# Swapping side chains in a minibinder for a DUF952 protein

The target was a DUF952 domain-containing protein from Gammaproteobacteria.

Target sequence: MPPDYDYVYHLVQARLWEPVVENDGTYYPPTYDADGFTHATANPAALMNVANHFYKDVDGKWYCLRMTEESLAATGVATIWEGTAPVGDKEPDFEGSDVELFPHILGGIKPAAVLEVLPVQRGEDGTFLAVPGVTD

Starting binder sequence: QRERRMRRLRRELERLMKQVQIVLQQLEEAEENGVSPRVFRILYRALRSLLRRLAFAERELERAEQ

The two are predicted to dock like this:
Amino acid sequence: MPPDYDYVYHLVQARLWEPVVENDGTYYPPTYDADGFTHATANPAALMNVANHFYKDVDGKWYCLRMTEESLAATGVATIWEGTAPVGDKEPDFEGSDVELFPHILGGIKPAAVLEVLPVQRGEDGTFLAVPGVTD
Amino acid sequence: QRERRMRRLRRELERLMKQVQIVLQQLEEAEENGVSPRVFRILYRALRSLLRRLAFAERELERAEQ
Repeated sequence: MPPDYDYVYHLVQARLWEPVVENDGTYYPPTYDADGFTHATANPAALMNVANHFYKDVDGKWYCLRMTEESLAATGVATIWEGTAPVGDKEPDFEGSDVELFPHILGGIKPAAVLEVLPVQRGEDGTFLAVPGVTD
Repeated sequence: QRERRMRRLRRELERLMKQVQIVLQQLEEAEENGVSPRVFRILYRALRSLLRRLAFAERELERAEQ
């Protein structure tokens, strides 16, 4: 059975998300063509580990998108729960990656699926520090 | 405890059925639009996974009712 979490989270570059909202489009992460689905995280304790493992080198402002299986389903997109998988060419060998199922979103993210857009705090060296109201 | 477990299993079945419905709709759209073999592989794998979980949840609910 999948973990009993309240939400499904996706970390997205602000510069990629903002135009999607403006145009009422569908967001696909840059690695979507390689992965075949949109990676997500449900466990708040894992969120910054995922961020720092996969995205620390990607500069700029990031958002955390708050969703549910239900809000995604309402936009015609299924969510399945599987073991971790590579994000692009990066292996998922971060702490806790092999003991927990993660949500995999089978499609892009429409603004209508997003319940809340949350800020992501970063340090001067690019380290992802927190998502207030999620990781604290 | 038995009653609480049964309620949980019924909710899980409902969730899984909804996800199966969405995947089937995605497969239908993929057939209409002529997507790559990779997309079909991902969707069929997802369907198989959901159906396995459905079968397990049904079996567990059956046990809890006995």

Every structure described here, and every gain, loss or lack of change, was estimated by computation rather than measured.

## Round 1: Position 9

Phenylalanine in place of Leu9, in the binder's first helix, left predicted affinity about the same. Leucine had only grazed the target's Met1, whereas the larger ring packed against it. The extra nonpolar contact brought no evident benefit, and the starting design remained the incumbent, the best design so far.

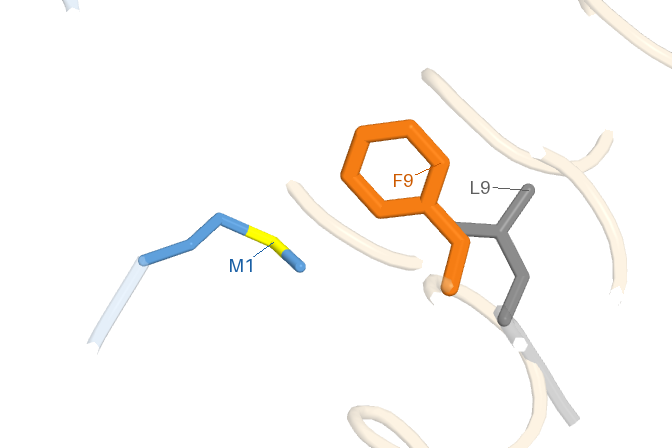
Phenylalanine in place of Leu9 near target Met1, with the old side chain gray, the new one orange and the target residue blue. Only one of the repeated predictions is pictured each time, with dashes for its possible hydrogen bonds; the description keeps to bonds found in a majority of the models.

## Round 2: Positions 15 and 22

Valine in place of Arg15 and methionine in place of Ile22, both in the first helix, together had a neutral predicted effect. Valine lay against target Glu69 and Glu70 but could not keep arginine's salt bridge to Glu69. Methionine covered the same target patch as isoleucine: Ala73, Gly76, Val77 and Ala78. Polar contacts were both gained and lost elsewhere, and neither swap was kept.

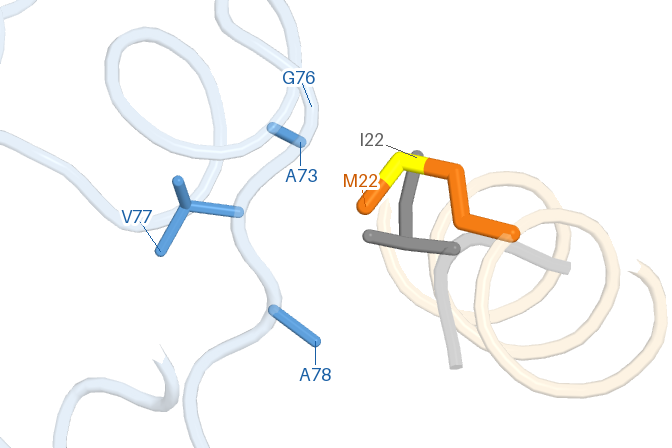
Methionine in place of Ile22, with target Ala73, Gly76, Val77 and Ala78.

## Round 3: Position 22

With methionine in place of Ile22 as the only swap, predicted affinity was much lower. No reliable bound arrangement emerged, so the incumbent stood. Branched isoleucine may have suited this patch of small residues better than flexible methionine, but the contacts did not explain why methionine had been tolerated alongside the binder's Val15.

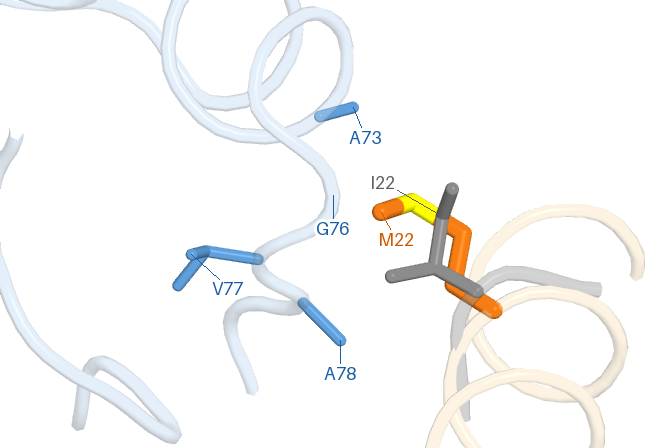
The single swap of methionine in place of Ile22, beside target Ala73, Gly76, Val77 and Ala78.

## Round 4: Position 42

Leucine in place of Ile42, in the binder's second helix, had a negative predicted effect. It preserved the packing against target Gly36 and also reached target Leu106, so the added contact did not mean a better fit. The site may have preferred a side chain branched close to the backbone. Isoleucine stayed.

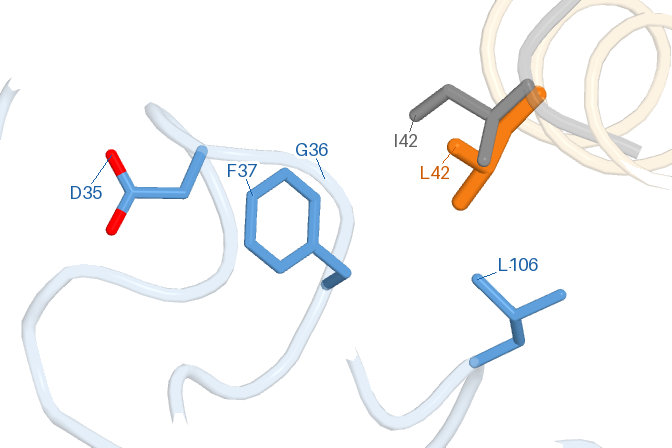
Leucine in place of Ile42, with target Asp35, Gly36, Phe37 and Leu106.

## Round 5: Position 36

Lysine in place of Ser36, in the binder's loop, gave higher predicted affinity. Neither residue made a lasting target contact in this comparison. Elsewhere, binder Arg8 gained a salt bridge to target Asp4, and binder Arg38 a hydrogen bond to the backbone of target Asp33. The added positive charge plausibly complemented the acidic stretch around Asp33. This design became the incumbent.

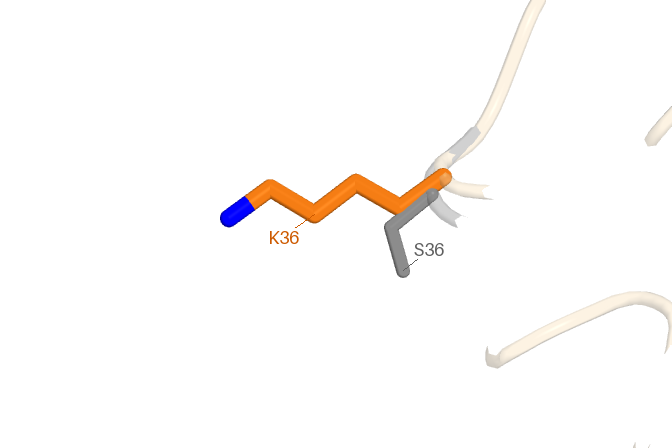
Lysine in place of Ser36, with no target residue near enough to draw.

## Round 6: Positions 38 and 43

For alanine in place of Arg38 with proline in place of Leu43, the predicted effect was strongly negative. Arginine had hydrogen-bonded to the target backbone at Asp33, Ala34 and Asp35, and leucine had brushed target Leu106; neither replacement held a contact. Proline could also have disturbed the second helix. The two costs could not be separated, and both swaps were discarded.

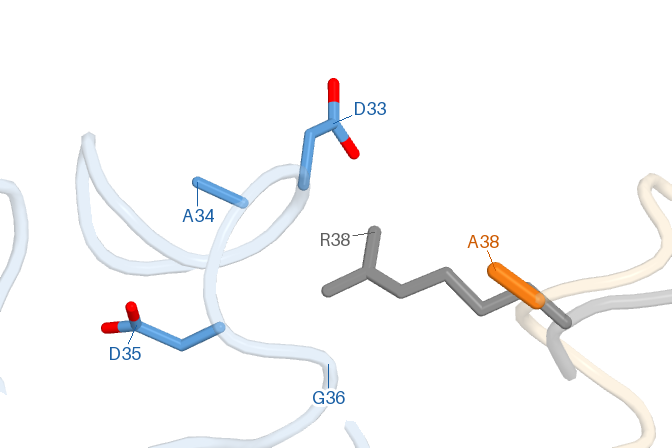
Alanine in place of Arg38, with target Asp33, Ala34, Asp35 and Gly36.

## Round 7: Position 19

Phenylalanine in place of Gln19, in the first helix, made predicted affinity much lower. The glutamine amide had formed a hydrogen bond with the backbone of target Thr79. The ring rested on target Glu69 and Ala73 but had no polar group to replace that bond, a likely reason for the loss. Glutamine was retained.

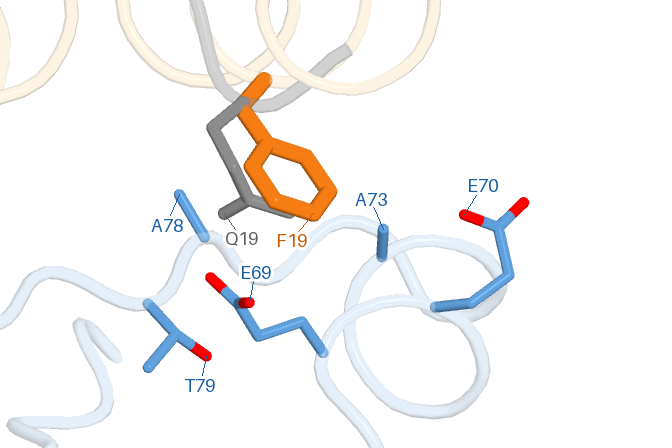
Phenylalanine in place of Gln19, with target Glu69, Glu70, Ala73, Ala78 and Thr79.

## Round 8: Position 43

Lysine in place of Leu43, in the second helix, had a large negative predicted effect. The light contact with target Leu106 disappeared, as did polar links elsewhere, including binder Gln26's hydrogen bond to target Ala78. Leucine may have supported the surrounding interface in a way that a charged side chain could not. The incumbent was unchanged.

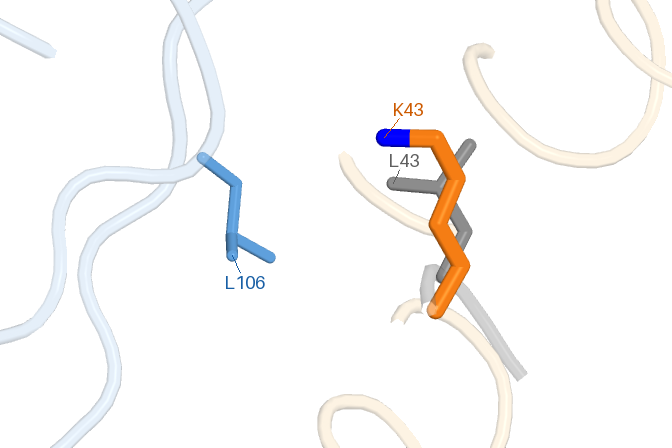
Lysine in place of Leu43, beside target Leu106.

## Round 9: Position 50

With phenylalanine in place of Leu50, in the second helix, predicted affinity was higher. Both side chains packed against target Ile80, but the broader ring may have covered that hydrophobic residue more fully. Binder Ala46 lost its own contact with Ile80, while binder Arg15 gained packing against target Pro2, and binder Gln19 against target Glu69 and Ala78. Phe50 joined Lys36 in the incumbent.

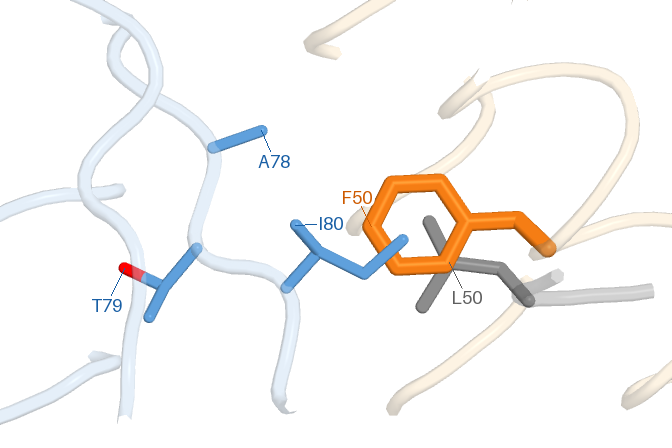
Phenylalanine in place of Leu50, with target Ala78, Thr79 and Ile80.

## Round 10: Positions 12 and 26

Tyrosine in place of Glu12 and valine in place of Gln26, both in the first helix, gave much lower predicted affinity. Tyrosine extended the packing from target Met1 to Pro2. Valine, however, merely skimmed target Gly76, where glutamine had hydrogen-bonded to the target backbone at Ala78 and Leu106. Those lost bonds were a plausible cause, although neither swap was tested alone. The pair was dropped.

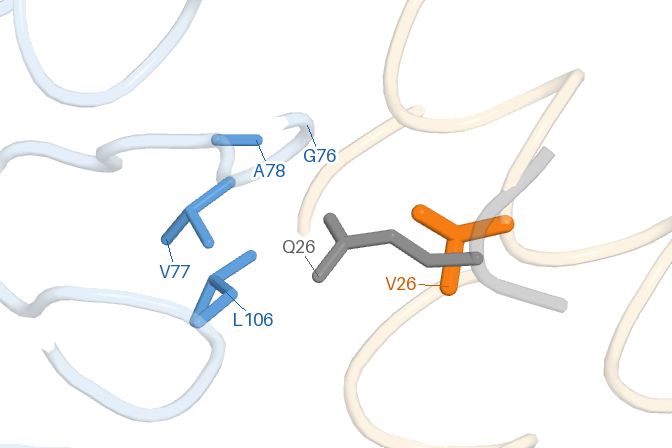
Valine in place of Gln26, with target Gly76, Val77, Ala78 and Leu106.

## Round 11: Position 19

Phenylalanine in place of Gln19, now in the binder carrying Phe50, had a negative predicted effect. The ring again traded the hydrogen bond to target Thr79 for packing against target Glu69 and Ala73. The penalty was milder than in round 7, but both backgrounds favored glutamine, which stayed.

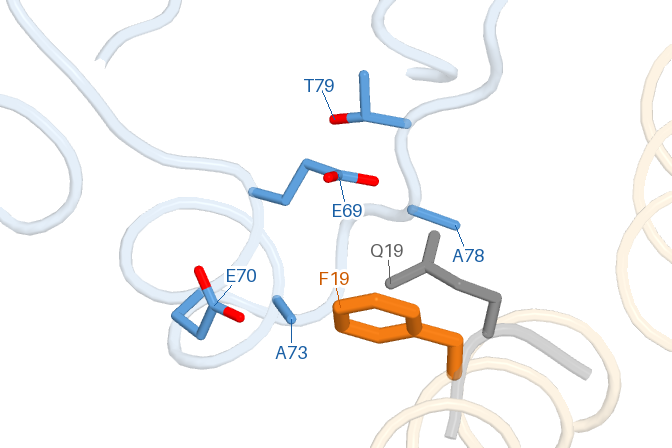
Phenylalanine in place of Gln19, among target Glu69, Glu70, Ala73, Ala78 and Thr79.

## Round 12: Positions 19 and 43

When leucine in place of Gln19 was combined with asparagine in place of Leu43, predicted affinity was far lower. The new leucine still met target Ala78 but could not hydrogen-bond to target Thr79. Asparagine, like its predecessor, only brushed target Leu106. Either the missing bond or the added polarity at position 43 could have been responsible, and neither swap was adopted.

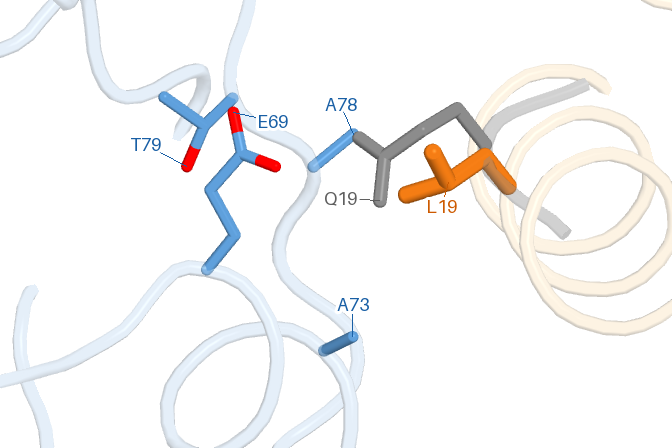
Leucine in place of Gln19, with target Glu69, Ala73, Ala78 and Thr79.

## Round 13: Position 26

Asparagine in place of Gln26 resulted in lower predicted affinity. The hydrogen bonds to target Ala78 and Leu106 gave way to a glancing contact with target Gly76, and the binder shifted on the target. Asparagine carries the same amide on a chain one carbon shorter, so the result suggested that reach mattered as well as polarity. The incumbent held.

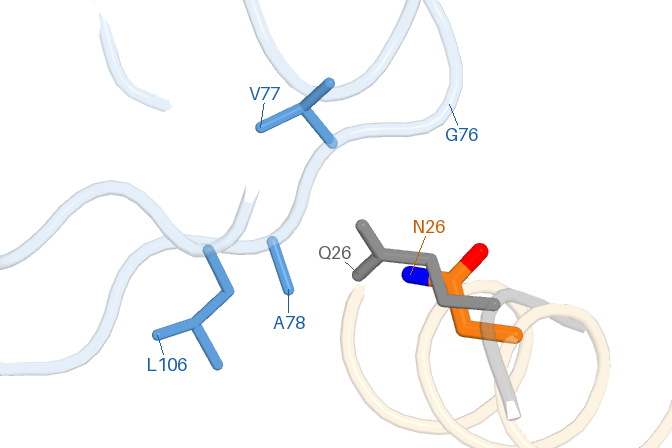
Asparagine in place of Gln26, with target Gly76, Val77, Ala78 and Leu106.

## Round 14: Position 8

Lysine in place of Arg8, in the first helix, left predicted affinity essentially unchanged. Lysine kept the positive charge and settled against target Met1, which arginine had scarcely reached. As in round 1, closer contact with the target's first residue earned little, and the swap was not carried forward.

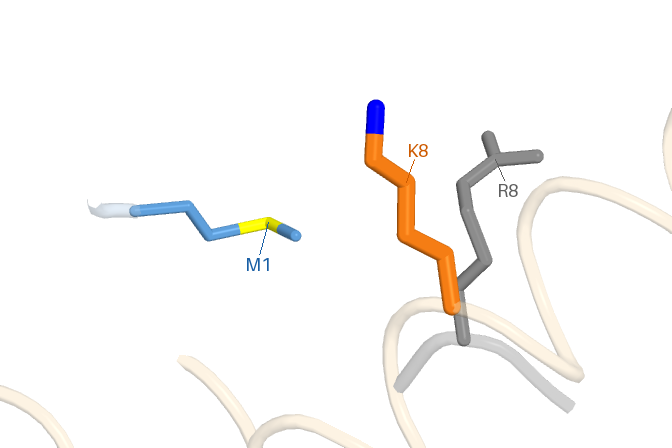
Lysine in place of Arg8, beside target Met1.

## Round 15: Position 53

The predicted effect of histidine in place of Arg53, in the second helix, was neutral. Arginine had packed against target Ile80 and hydrogen-bonded to the backbone of target Trp81, while the shorter histidine made no persistent contact. Those interactions therefore appeared dispensable, though the incumbent kept arginine.

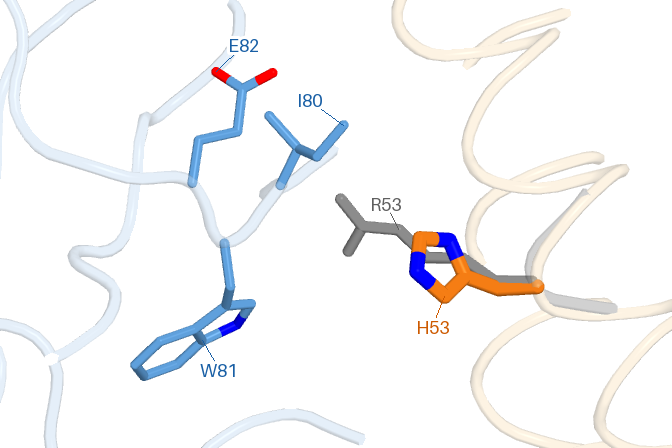
Histidine in place of Arg53, with target Ile80, Trp81 and Glu82.

## Round 16: Position 38

With lysine in place of Arg38, in the second helix, predicted affinity stayed about level. Lysine retained the backbone hydrogen bond to target Ala34 and the packing against target Asp35, but lost the bond to the latter's backbone. Another long, positive side chain seemed sufficient here. Arginine remained in the incumbent.

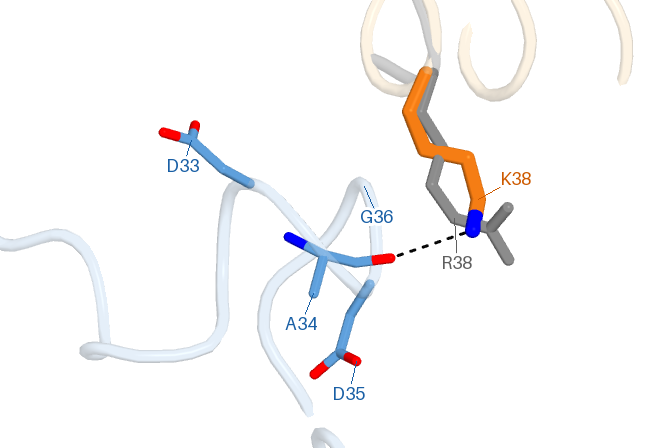
Lysine in place of Arg38, with target Asp33, Ala34, Asp35 and Gly36.

## Round 17: Positions 23 and 42

Tyrosine in place of Val23 and phenylalanine in place of Ile42, one in each helix, had a strongly negative predicted effect. Valine had just reached target Ala78, and isoleucine had rested on target Gly36 and Phe37. The variant could not be placed on the target with confidence. Either ring might have crowded the interface, and both were rejected.

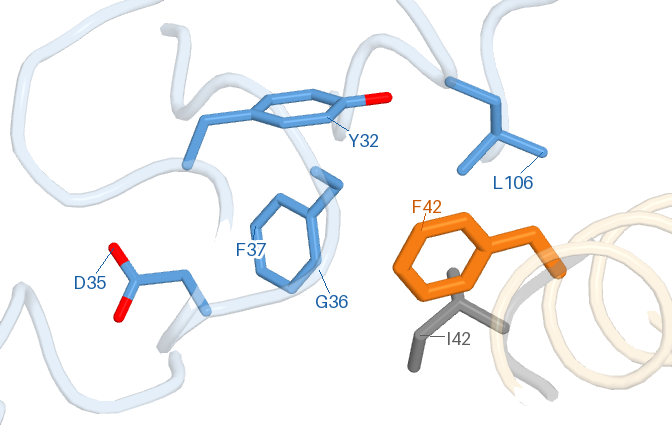
Phenylalanine in place of Ile42, with target Tyr32, Asp35, Gly36, Phe37 and Leu106.

## Round 18: Positions 24 and 42

Lysine in place of Leu24, together with valine in place of Ile42, gave higher predicted affinity. Position 24, in the first helix, held no consistent target contact before or after. Valine kept isoleucine's branching and its packing against target Gly36 and Phe37, while a salt bridge that binder Lys36 had by then formed with target Asp33 was lost. The contacts did not explain the gain, and neither swap could be credited alone. Both entered the incumbent.

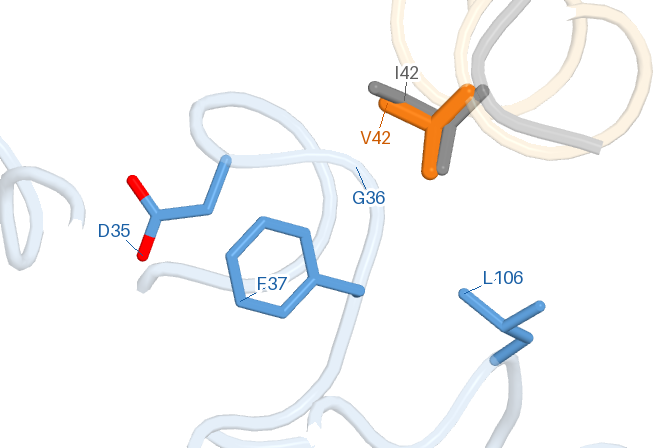
Valine in place of Ile42, with target Asp35, Gly36, Phe37 and Leu106.

## The final design

The best design was that of round 18, carrying Lys24, Lys36, Val42 and Phe50. Its predicted affinity was much higher than that of the starting binder, and its interface was modelled with confidence.

Final binder sequence: QRERRMRRLRRELERLMKQVQIVKQQLEEAEENGVKPRVFRVLYRALRSFLRRLAFAERELERAEQ

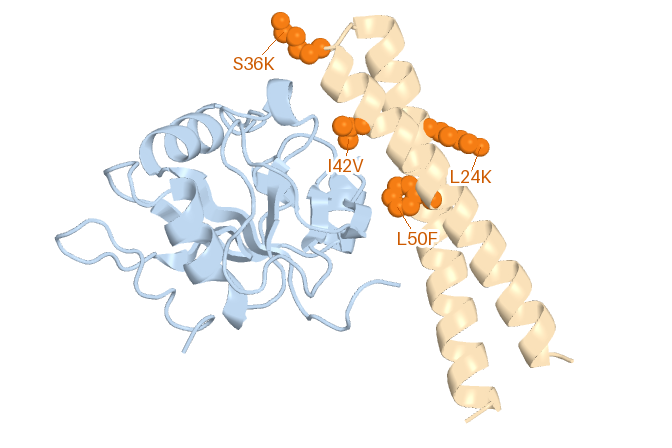
The whole final complex, with the target pale blue, the binder pale orange and the side chains that differ from the start as orange spheres.

## What the predictions favored

On the binder's first helix, the predictions favored glutamine at positions 19 and 26, whose amides reached the target backbone at Thr79, Ala78 and Leu106. Between them, isoleucine was the safer choice at position 22 for covering target Ala73 and Gly76 to Ala78.

On the loop and second helix, they favored lysine at 36 and arginine or lysine at 38, near the target's Asp33 and Asp35. The preferred nonpolar residues were a compact, beta-branched one at 42 against target Gly36 and Phe37, leucine at 43, and phenylalanine at 50 against target Ile80.

Extra packing on target Met1 offered little. The changes to avoid, by these predictions, were nonpolar or shorter replacements for the two glutamines, methionine alone at 22, leucine at 42 and lysine at 43. Proline or asparagine at 43, alanine at 38 and aromatic rings at 23 and 42 were also disfavored, though each was tested only as part of a pair.